# Antibody Fv changes against a Lysinibacillus hydrolase

Target, a Lysinibacillus hydrolase or one domain of it: MSVNRNPAARKKCSSCHSRVSNVSESNRCKGCACDQLRDLKVNSRVNIFLKSGREFNNVRFLSLNNEDCCAYFLDGSRTLVVNCKDIEAILLPV

Starting heavy chain (HC) and light chain (LC), each numbered sequentially: VH: QVQLQQSRAELARPGASVKMSCKASGYTSTNNYMQWVKQRPGQALEWIGYIISSIDLIKNNQKFKDKATLTADKSSSTAYMQLSSLTSDDSAVYYCARNDDTLEYWGQGTTLTVSS VL: DIVLTQSPAILSVTPGDSVSLSCRASQSIERNLHWYQQRSHESPRLLITYASTLQSGIPSRFSGNGSGTDFTLNINSVETEDFGMYFCQQTYILPYTFGGGTKLEIK

Predicted complex (target, then binder):
């Protein structure tokens, strides 16, 4: 459902754009943070540091949409959605 | 119990450099987060930057970009701040501080006096 | 940079009084506002995180509220050890910034 929904569709975020190569669907969102989130266990608590200078502490990882690079986190009672390409660093659990 | 022990007071001349330290003891996480804060006498606190040595992340306030250099020695749980090209405006107390979940720890401060 | 404006600059009270200290941000910082106490000749001490979460070991007479741009630190029944400086800090976006402080002094 989430991974293969529409690989050719336009994305919400300008940085996770549309020119899909013939490479596997796992390669759409390249970058250190995107790669780390792809392998991260759901509900892991992390700190994320955005390139904009925004920081989010002790958020729960929910999912990464590989089509549009949107990463979903639970920040308290709300859902935080960020483009994984906009994440500069992730402080992973030890 | 976590404690942050800062290096002793420094007296320096204009144009010199100093390097001060902040050693963490007690329980320390592998995420060696250390912030640095400046306070001139009778003035507010001013954020200099932080270092997270476990992931080699350094962030500086742009105001201190060419003034302060943050480093850390993971093996000794010690963070360092070097201040360069000193002027009288650099005379202040400098604090290190660490955030660990909901707890925050502060060093005792290092006083720097820059005089001609 | 986000500017934090604290008011009043000086607050003169008698022990036993209840007081409120204000911190206003130049833009929304959501709940990313923290309160510190600094007694004379001491390091700062964290009182409140994320607008309202009381730190372990801080007396329950301290409380905080607010979100967005307007935040308040409350001290119910001020005690003699409470005199000193109070600073707010935002960690919403880099660079972190502090308010100018409120001095709580004995009347």
């Amino acid at each position: 459902m989430s991974v293969n929904r529409n690989p050719a569709a336009r994305k919400k975020c300008s940085s996770c754009h549309s020119r899909v190569s013939n490479v596997s669907e796992s390669n759409r969102c390249k970058g250190c943070a995107c790669d780390q989130l792809r392998d991260l266990k759901v509900n892991s608590r992390v700190n994320i540091f955005l390139k904009s200078g925004r920081e989010f502490n002790n958020v729960r990882f929910l999912s990464l949409n590989n089509e549009d690079c949107c990463a979903y986190f639970l920040d308290g009672s709300r859902t935080l959605v960020v483009n994984c390409k906009d994440i500069e660093a992730i402080l992973l659990p030890v | 119990q976590v404690q942050l022990q800062q290096s002793r007071a420094e007296l320096a001349r204009p144009g010199a450099s100093v390097k001060m330290s902040c050693k963490a003891s007690g329980y320390t996480s592998t995420n060696n987060y250390m912030q640095w804060v400046k306070q001139r006498p009778g003035q507010a606190l001013e954020w200099i930057g932080y270092i997270i040595s476990s992931i080699d992340l350094i962030k500086n306030n742009q105001k201190f970009k060419d003034k302060a250099t943050l480093t850390a020695d993971k093996s000794s749980s010690t963070a360092y701040m070097q201040l360069s090209s000193l002027t009288s405006d650099d005379s202040a107390v400098y604090y290190c501080a660490r955030n660990d979940d909901t707890l925050e720890y502060w060093g005792q401060g290092t006083t720097l006096t820059v005089s001609s | 940079d986000i500017v934090l404006t604290q008011s009043p600059a000086i607050l003169s009270v008698t022990p036993g009084d209840s007081v409120s200290l204000s911190c206003r941000a130049s833009q929304s910082i959501e709940r990313n506002l923290h309160w510190y106490q600094q007694r004379s000749h001491e390091s700062p001490r964290l009182l409140i995180t994320y607008a309202s979460t009381l730190q372990s070991g801080i007396p329950s007479r301290f409380s905080g509220n607010g979100s967005g741009t307007d935040f308040t630190l409350n001290i119910n029944s001020v005690e003699t050890e409470d005199f000193g400086m109070y600073f707010c800090q935002q960690t919403y976006i880099l660079p972190y910034t502090f308010g100018g402080g409120t001095k709580l002094e004995i009347k």

All structures were predicted and each outcome was judged by a computed score, with nothing measured in the lab.

## Step 1: HC N to Y at position 32

HC N32, in CDR-H1, had no lasting contact with the target. With tyrosine there, the design ranked about the same, and the starting sequence remained the working design. The new ring found no partner either, although neighbouring HC Y33 gained a hydrogen bond to target N57.

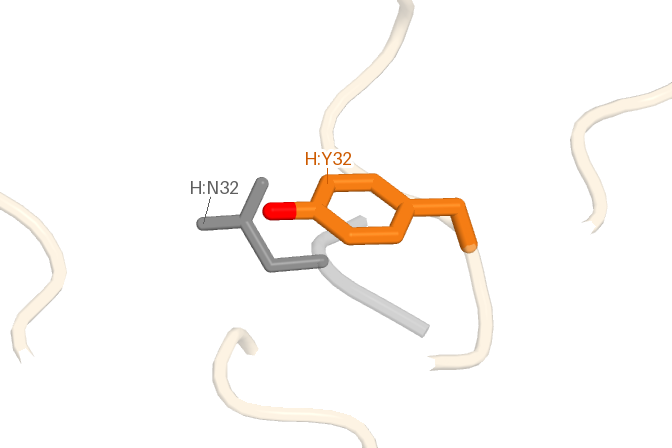
HC N to Y at position 32, with the old binder overlaid on the new pose and no target residue near enough to draw; close-ups show old side chains gray, new ones orange and target residues blue. The close-ups each come from a single predicted structure, whose polar contacts are dashed; the text goes by what most predictions agree on, which may be fewer bonds.

## Step 2: HC N to I at position 99

HC N99, in CDR-H3, also lacked a stable target contact. Isoleucine left the ranking essentially unchanged and was not kept. The pose moved, but the hydrophobic side chain did not engage the target.

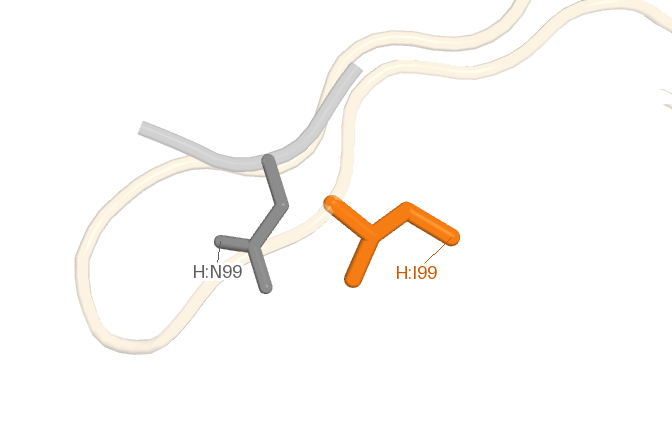
HC N to I at position 99, with no target residue near enough to draw.

## Step 3: HC I to T at position 55 and L to F at position 57

In CDR-H2, HC I55 rested against target L91, and HC L57 against target F49. The pair of changes was far inferior by the score and was discarded. No reliable pose emerged. Threonine may have offered too little nonpolar surface, or phenylalanine too much bulk, but their effects could not be separated.

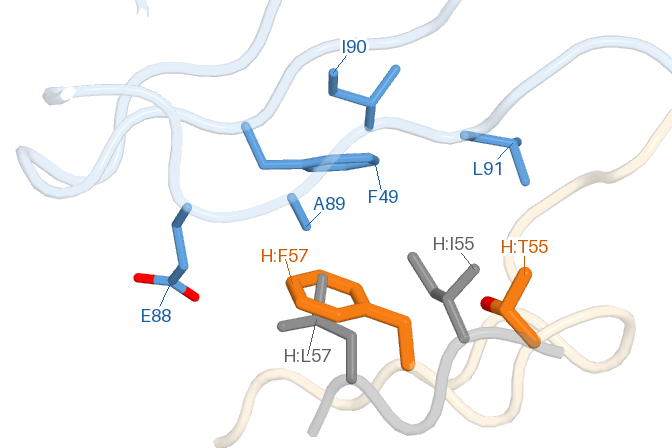
HC I to T at position 55 and L to F at position 57, with target F49, E88, A89, I90 and L91.

## Step 4: HC N to T at position 99

Threonine replaced the same noncontacting HC N99. The result was level with the working design, which stayed in place. Like asparagine and isoleucine, threonine formed no lasting contact, suggesting that this side chain contributed little to recognition.

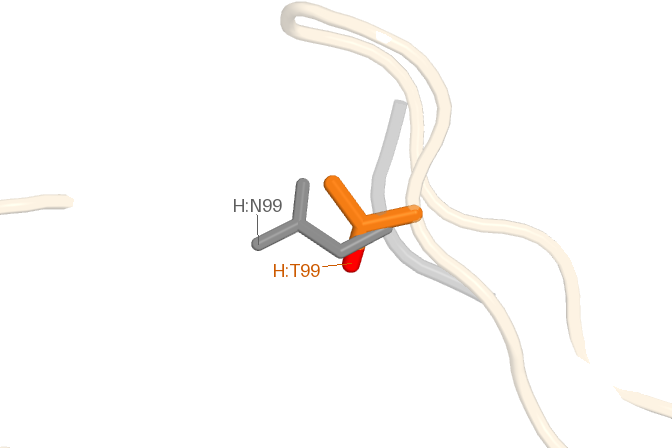
HC N to T at position 99, with no target residue within drawing range.

## Step 5: HC N to Y at position 32 and LC N to K at position 32

Neither asparagine, in CDR-H1 or CDR-L1, touched the target consistently. This combination ranked better and became the working design.

HC Y32 still made no contact, while LC K32 hydrogen-bonded to the backbone of target E55. Since the tyrosine alone had been neutral, the lysine was the likelier source of the gain. Its new bond may have outweighed both its proximity to the positive target R54 and the loss of a salt bridge between LC E30 and target R78.

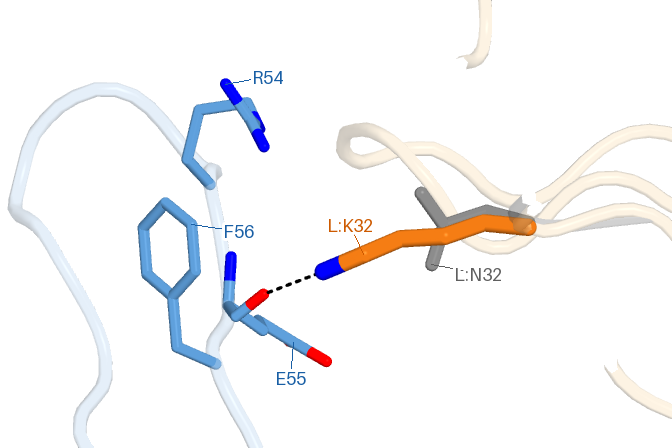
LC N to K at position 32 with target R54, E55 and F56, the old binder overlaid on the new pose.

## Step 6: HC Y to R at position 33

HC Y33, in CDR-H1, lay against target F49 and hydrogen-bonded to target N57. The arginine variant was expected to be a stronger binder and took over as the working design.

HC R33 preserved both interactions and added a salt bridge to target E55, while LC E30 regained its bridge to target R78. Arginine probably suited the site because its long stem could cover an aromatic ring while its charged tip reached the acid.

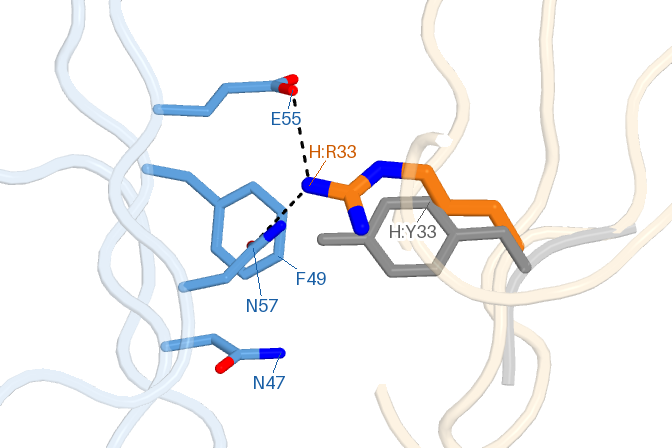
HC Y to R at position 33, with target N47, F49, E55 and N57.

## Step 7: HC Y to R at position 50 and LC Y to N at position 96

HC Y50 in CDR-H2 and LC Y96 in CDR-L3 each pressed against target E55 and hydrogen-bonded to it. Replacing both gave a far worse ranking, so neither change was kept.

HC R50 formed a salt bridge with target E55, but LC N96 lost contact. Another positive charge apparently could not substitute for two rings that supplied both packing and hydrogen bonds.

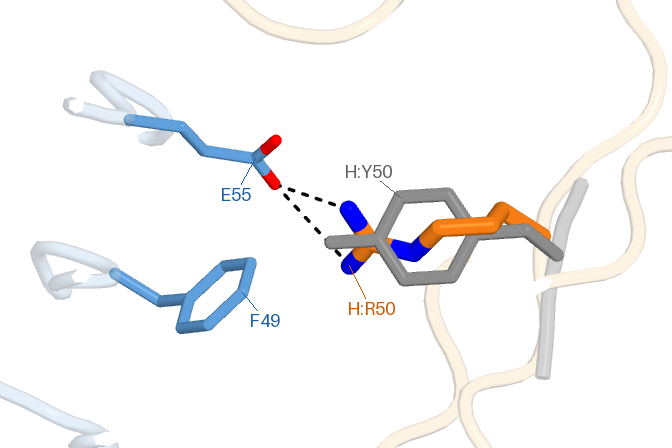
HC Y to R at position 50, with target F49 and E55.

## Step 8: LC Y to F at position 92

LC Y92, in CDR-L3, lay along target R54 and made two hydrogen bonds to it, one involving backbone. Phenylalanine scored about equally and was not adopted.

The packing and backbone bond survived. The other bond disappeared, as did the one from LC K32 to target E55. The hydroxyl therefore seemed dispensable, and the lysine's bond was not essential here.

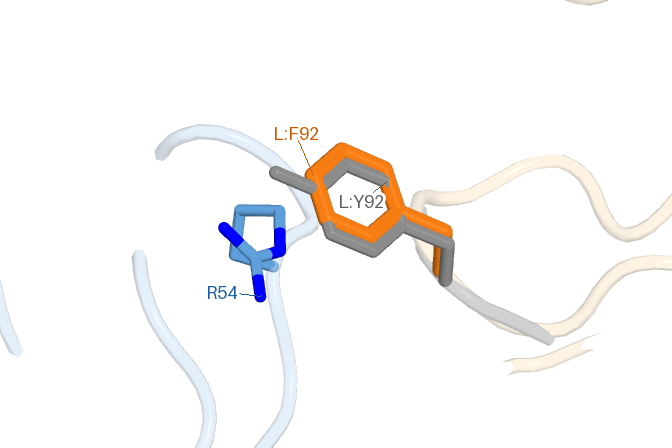
LC Y to F at position 92, with target R54.

## Step 9: LC Y to S at position 50 and Y to N at position 96

LC Y50, in CDR-L2, only grazed target N57, whereas LC Y96 packed and hydrogen-bonded against target E55. The variant was inferior by the score and was dropped.

Neither smaller residue held a contact, the pose moved, and LC K32 lost its bond to target E55. Removing LC Y96 was the more plausible cause, given its closer involvement, though it was not tested alone.

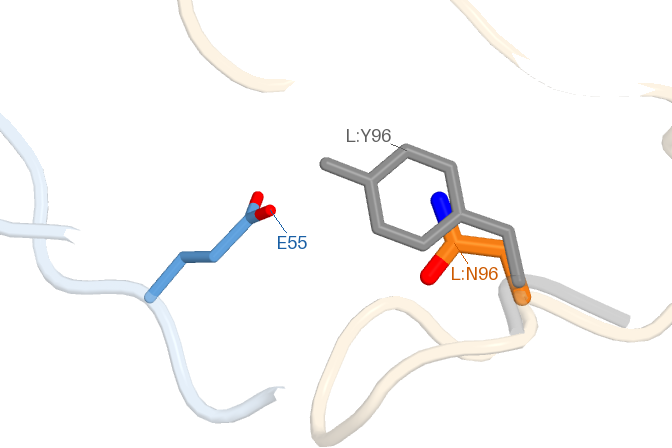
LC Y to N at position 96, with target E55.

## Step 10: HC Y to H at position 50 and K to N at position 59

Within CDR-H2, HC Y50 leaned on and hydrogen-bonded to target E55, and HC K59 formed a salt bridge with target E88. A much weaker binder was predicted, and the working design stood.

HC H50 no longer engaged the target, and HC N59 merely brushed target E88. HC L57 gained packing there, but HC R33, LC E30 and LC L94 each lost an interaction. The shorter replacements probably served both acids poorly.

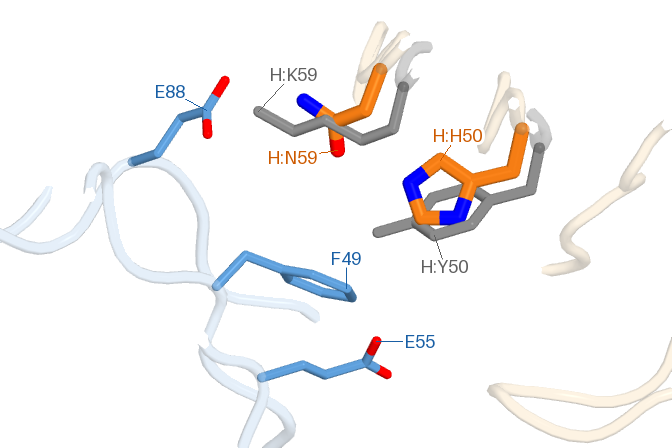
HC Y to H at position 50 and K to N at position 59, with target F49, E55 and E88.

## Step 11: HC S to F at position 29 and I to M at position 55

HC S29, in CDR-H1, skimmed target V94, and HC I55 sat against target L91. Together the changes ranked worse and were set aside.

HC F29 made no stable contact, while HC M55 reached both target F49 and L91. LC E30 gained a salt bridge to target R54, and HC D101 lost a hydrogen bond to target N57. These mixed shifts did not clearly explain the decline.

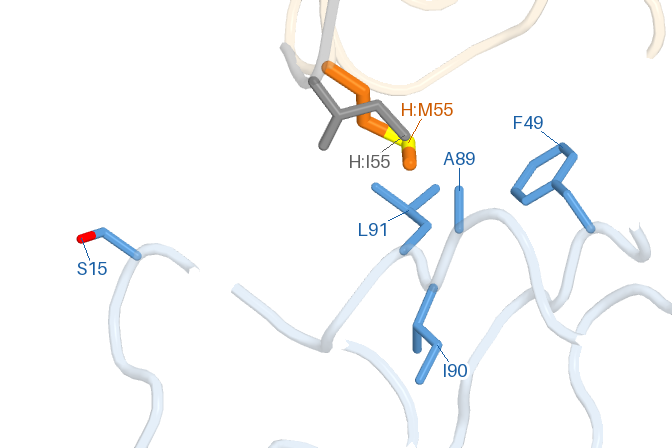
HC I to M at position 55, with target S15, F49, A89, I90 and L91.

## Step 12: HC I to K at position 55 and LC I to Q at position 93

HC I55 covered target L91, and LC I93, in CDR-L3, covered target G53 and R54. By the score this variant was far inferior, and it was not retained.

In a shifted pose, HC K55 lay against target A89 and LC Q93 scarcely reached target R54. Some contacts formed elsewhere, but the salt bridge from HC K59 to target E88 broke. Polar side chains were probably poor substitutes at these packing sites.

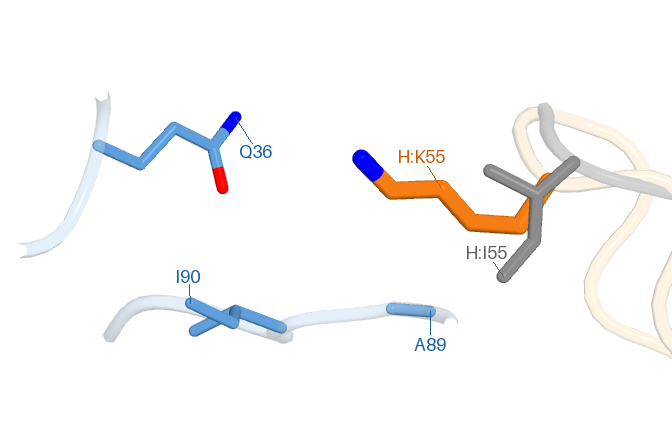
HC I to K at position 55 with target Q36, A89 and I90, the old binder overlaid on the new pose.

## Step 13: LC Y to L at position 92 and Y to S at position 96

These CDR-L3 tyrosines packed and hydrogen-bonded against target R54 and E55, respectively. The double change ranked far worse and was discarded. No dependable pose was found, perhaps because the loop had lost its hold on two adjacent target residues at once.

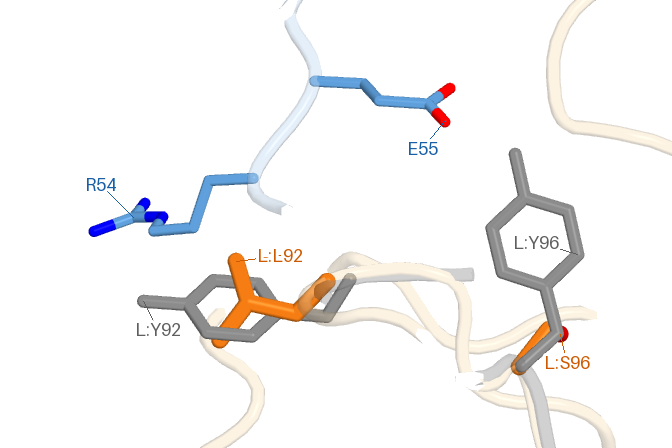
LC Y to L at position 92 and Y to S at position 96, with target R54 and E55.

## Step 14: LC Y to L at position 92

Here leucine alone replaced LC Y92, the ring lying along target R54. Predicted binding was much weaker, leaving the working design unchanged.

Leucine still touched target R54 but made neither hydrogen bond. LC K32 also lost its bond to target E55, although LC E30 gained a bridge to target R54. Because phenylalanine had been tolerated, the aromatic ring likely mattered, perhaps by stacking with the arginine and positioning the backbone.

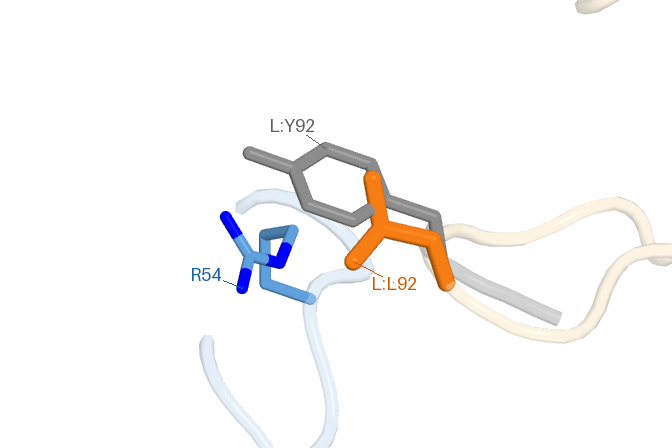
LC Y to L at position 92, with target R54.

## Step 15: HC I to T at position 55 and LC I to K at position 93

The two isoleucines contacted target L91 and target G53 and R54, respectively. Their replacement ranked far worse and was not carried forward. Without a trustworthy pose, the cause remained uncertain. Threonine may have weakened the hydrophobic contact, and lysine may have been repelled by target R54.

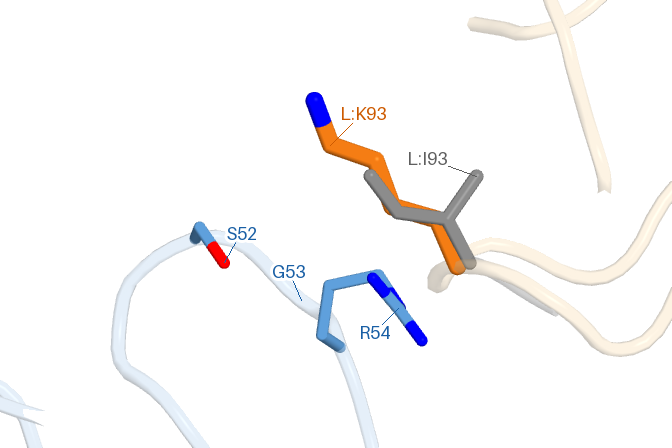
LC I to K at position 93, with target S52, G53 and R54.

## The final design

The best design came from step 6 and carried HC N to Y at position 32, HC Y to R at position 33 and LC N to K at position 32. It ranked far better than the start, with moderate confidence in its predicted interface.

Final sequence: VH: QVQLQQSRAELARPGASVKMSCKASGYTSTNYRMQWVKQRPGQALEWIGYIISSIDLIKNNQKFKDKATLTADKSSSTAYMQLSSLTSDDSAVYYCARNDDTLEYWGQGTTLTVSS VL: DIVLTQSPAILSVTPGDSVSLSCRASQSIERKLHWYQQRSHESPRLLITYASTLQSGIPSRFSGNGSGTDFTLNINSVETEDFGMYFCQQTYILPYTFGGGTKLEIK

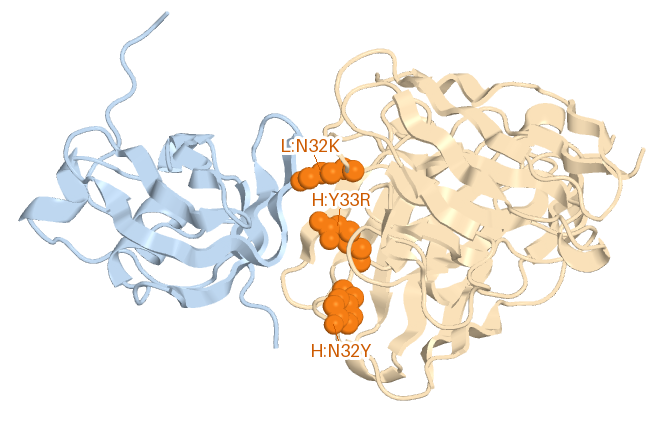
The final complex, with the target pale blue, the binder pale orange and side chains that differ from the start as orange spheres.

## What this target wants from a binder

The predictions favored surrounding target E55 with arginine at HC 33, tyrosines at HC 50 and LC 96, and probably lysine at LC 32 for its backbone. Target R54 was best met by an aromatic ring at LC 92, either tyrosine or phenylalanine, with LC I93 and L94 packing around target G53 and LC L94 bonding to its backbone.

Target F49 was covered by HC R33, I52 and L57, and target L91 by HC N31 and I55, a patch that appeared to suit mostly nonpolar contact. Polar partners completed the interface: HC K59 for target E88, LC E30 for target R78, and HC R33 and D101 for target N57.

The predictions disfavored leucine at LC 92. They also argued against replacing the tyrosines around target E55 or putting polar residues at HC 55 and LC 93, though that evidence came only from paired changes. The single changes tried at HC 32 and HC 99 offered no gain.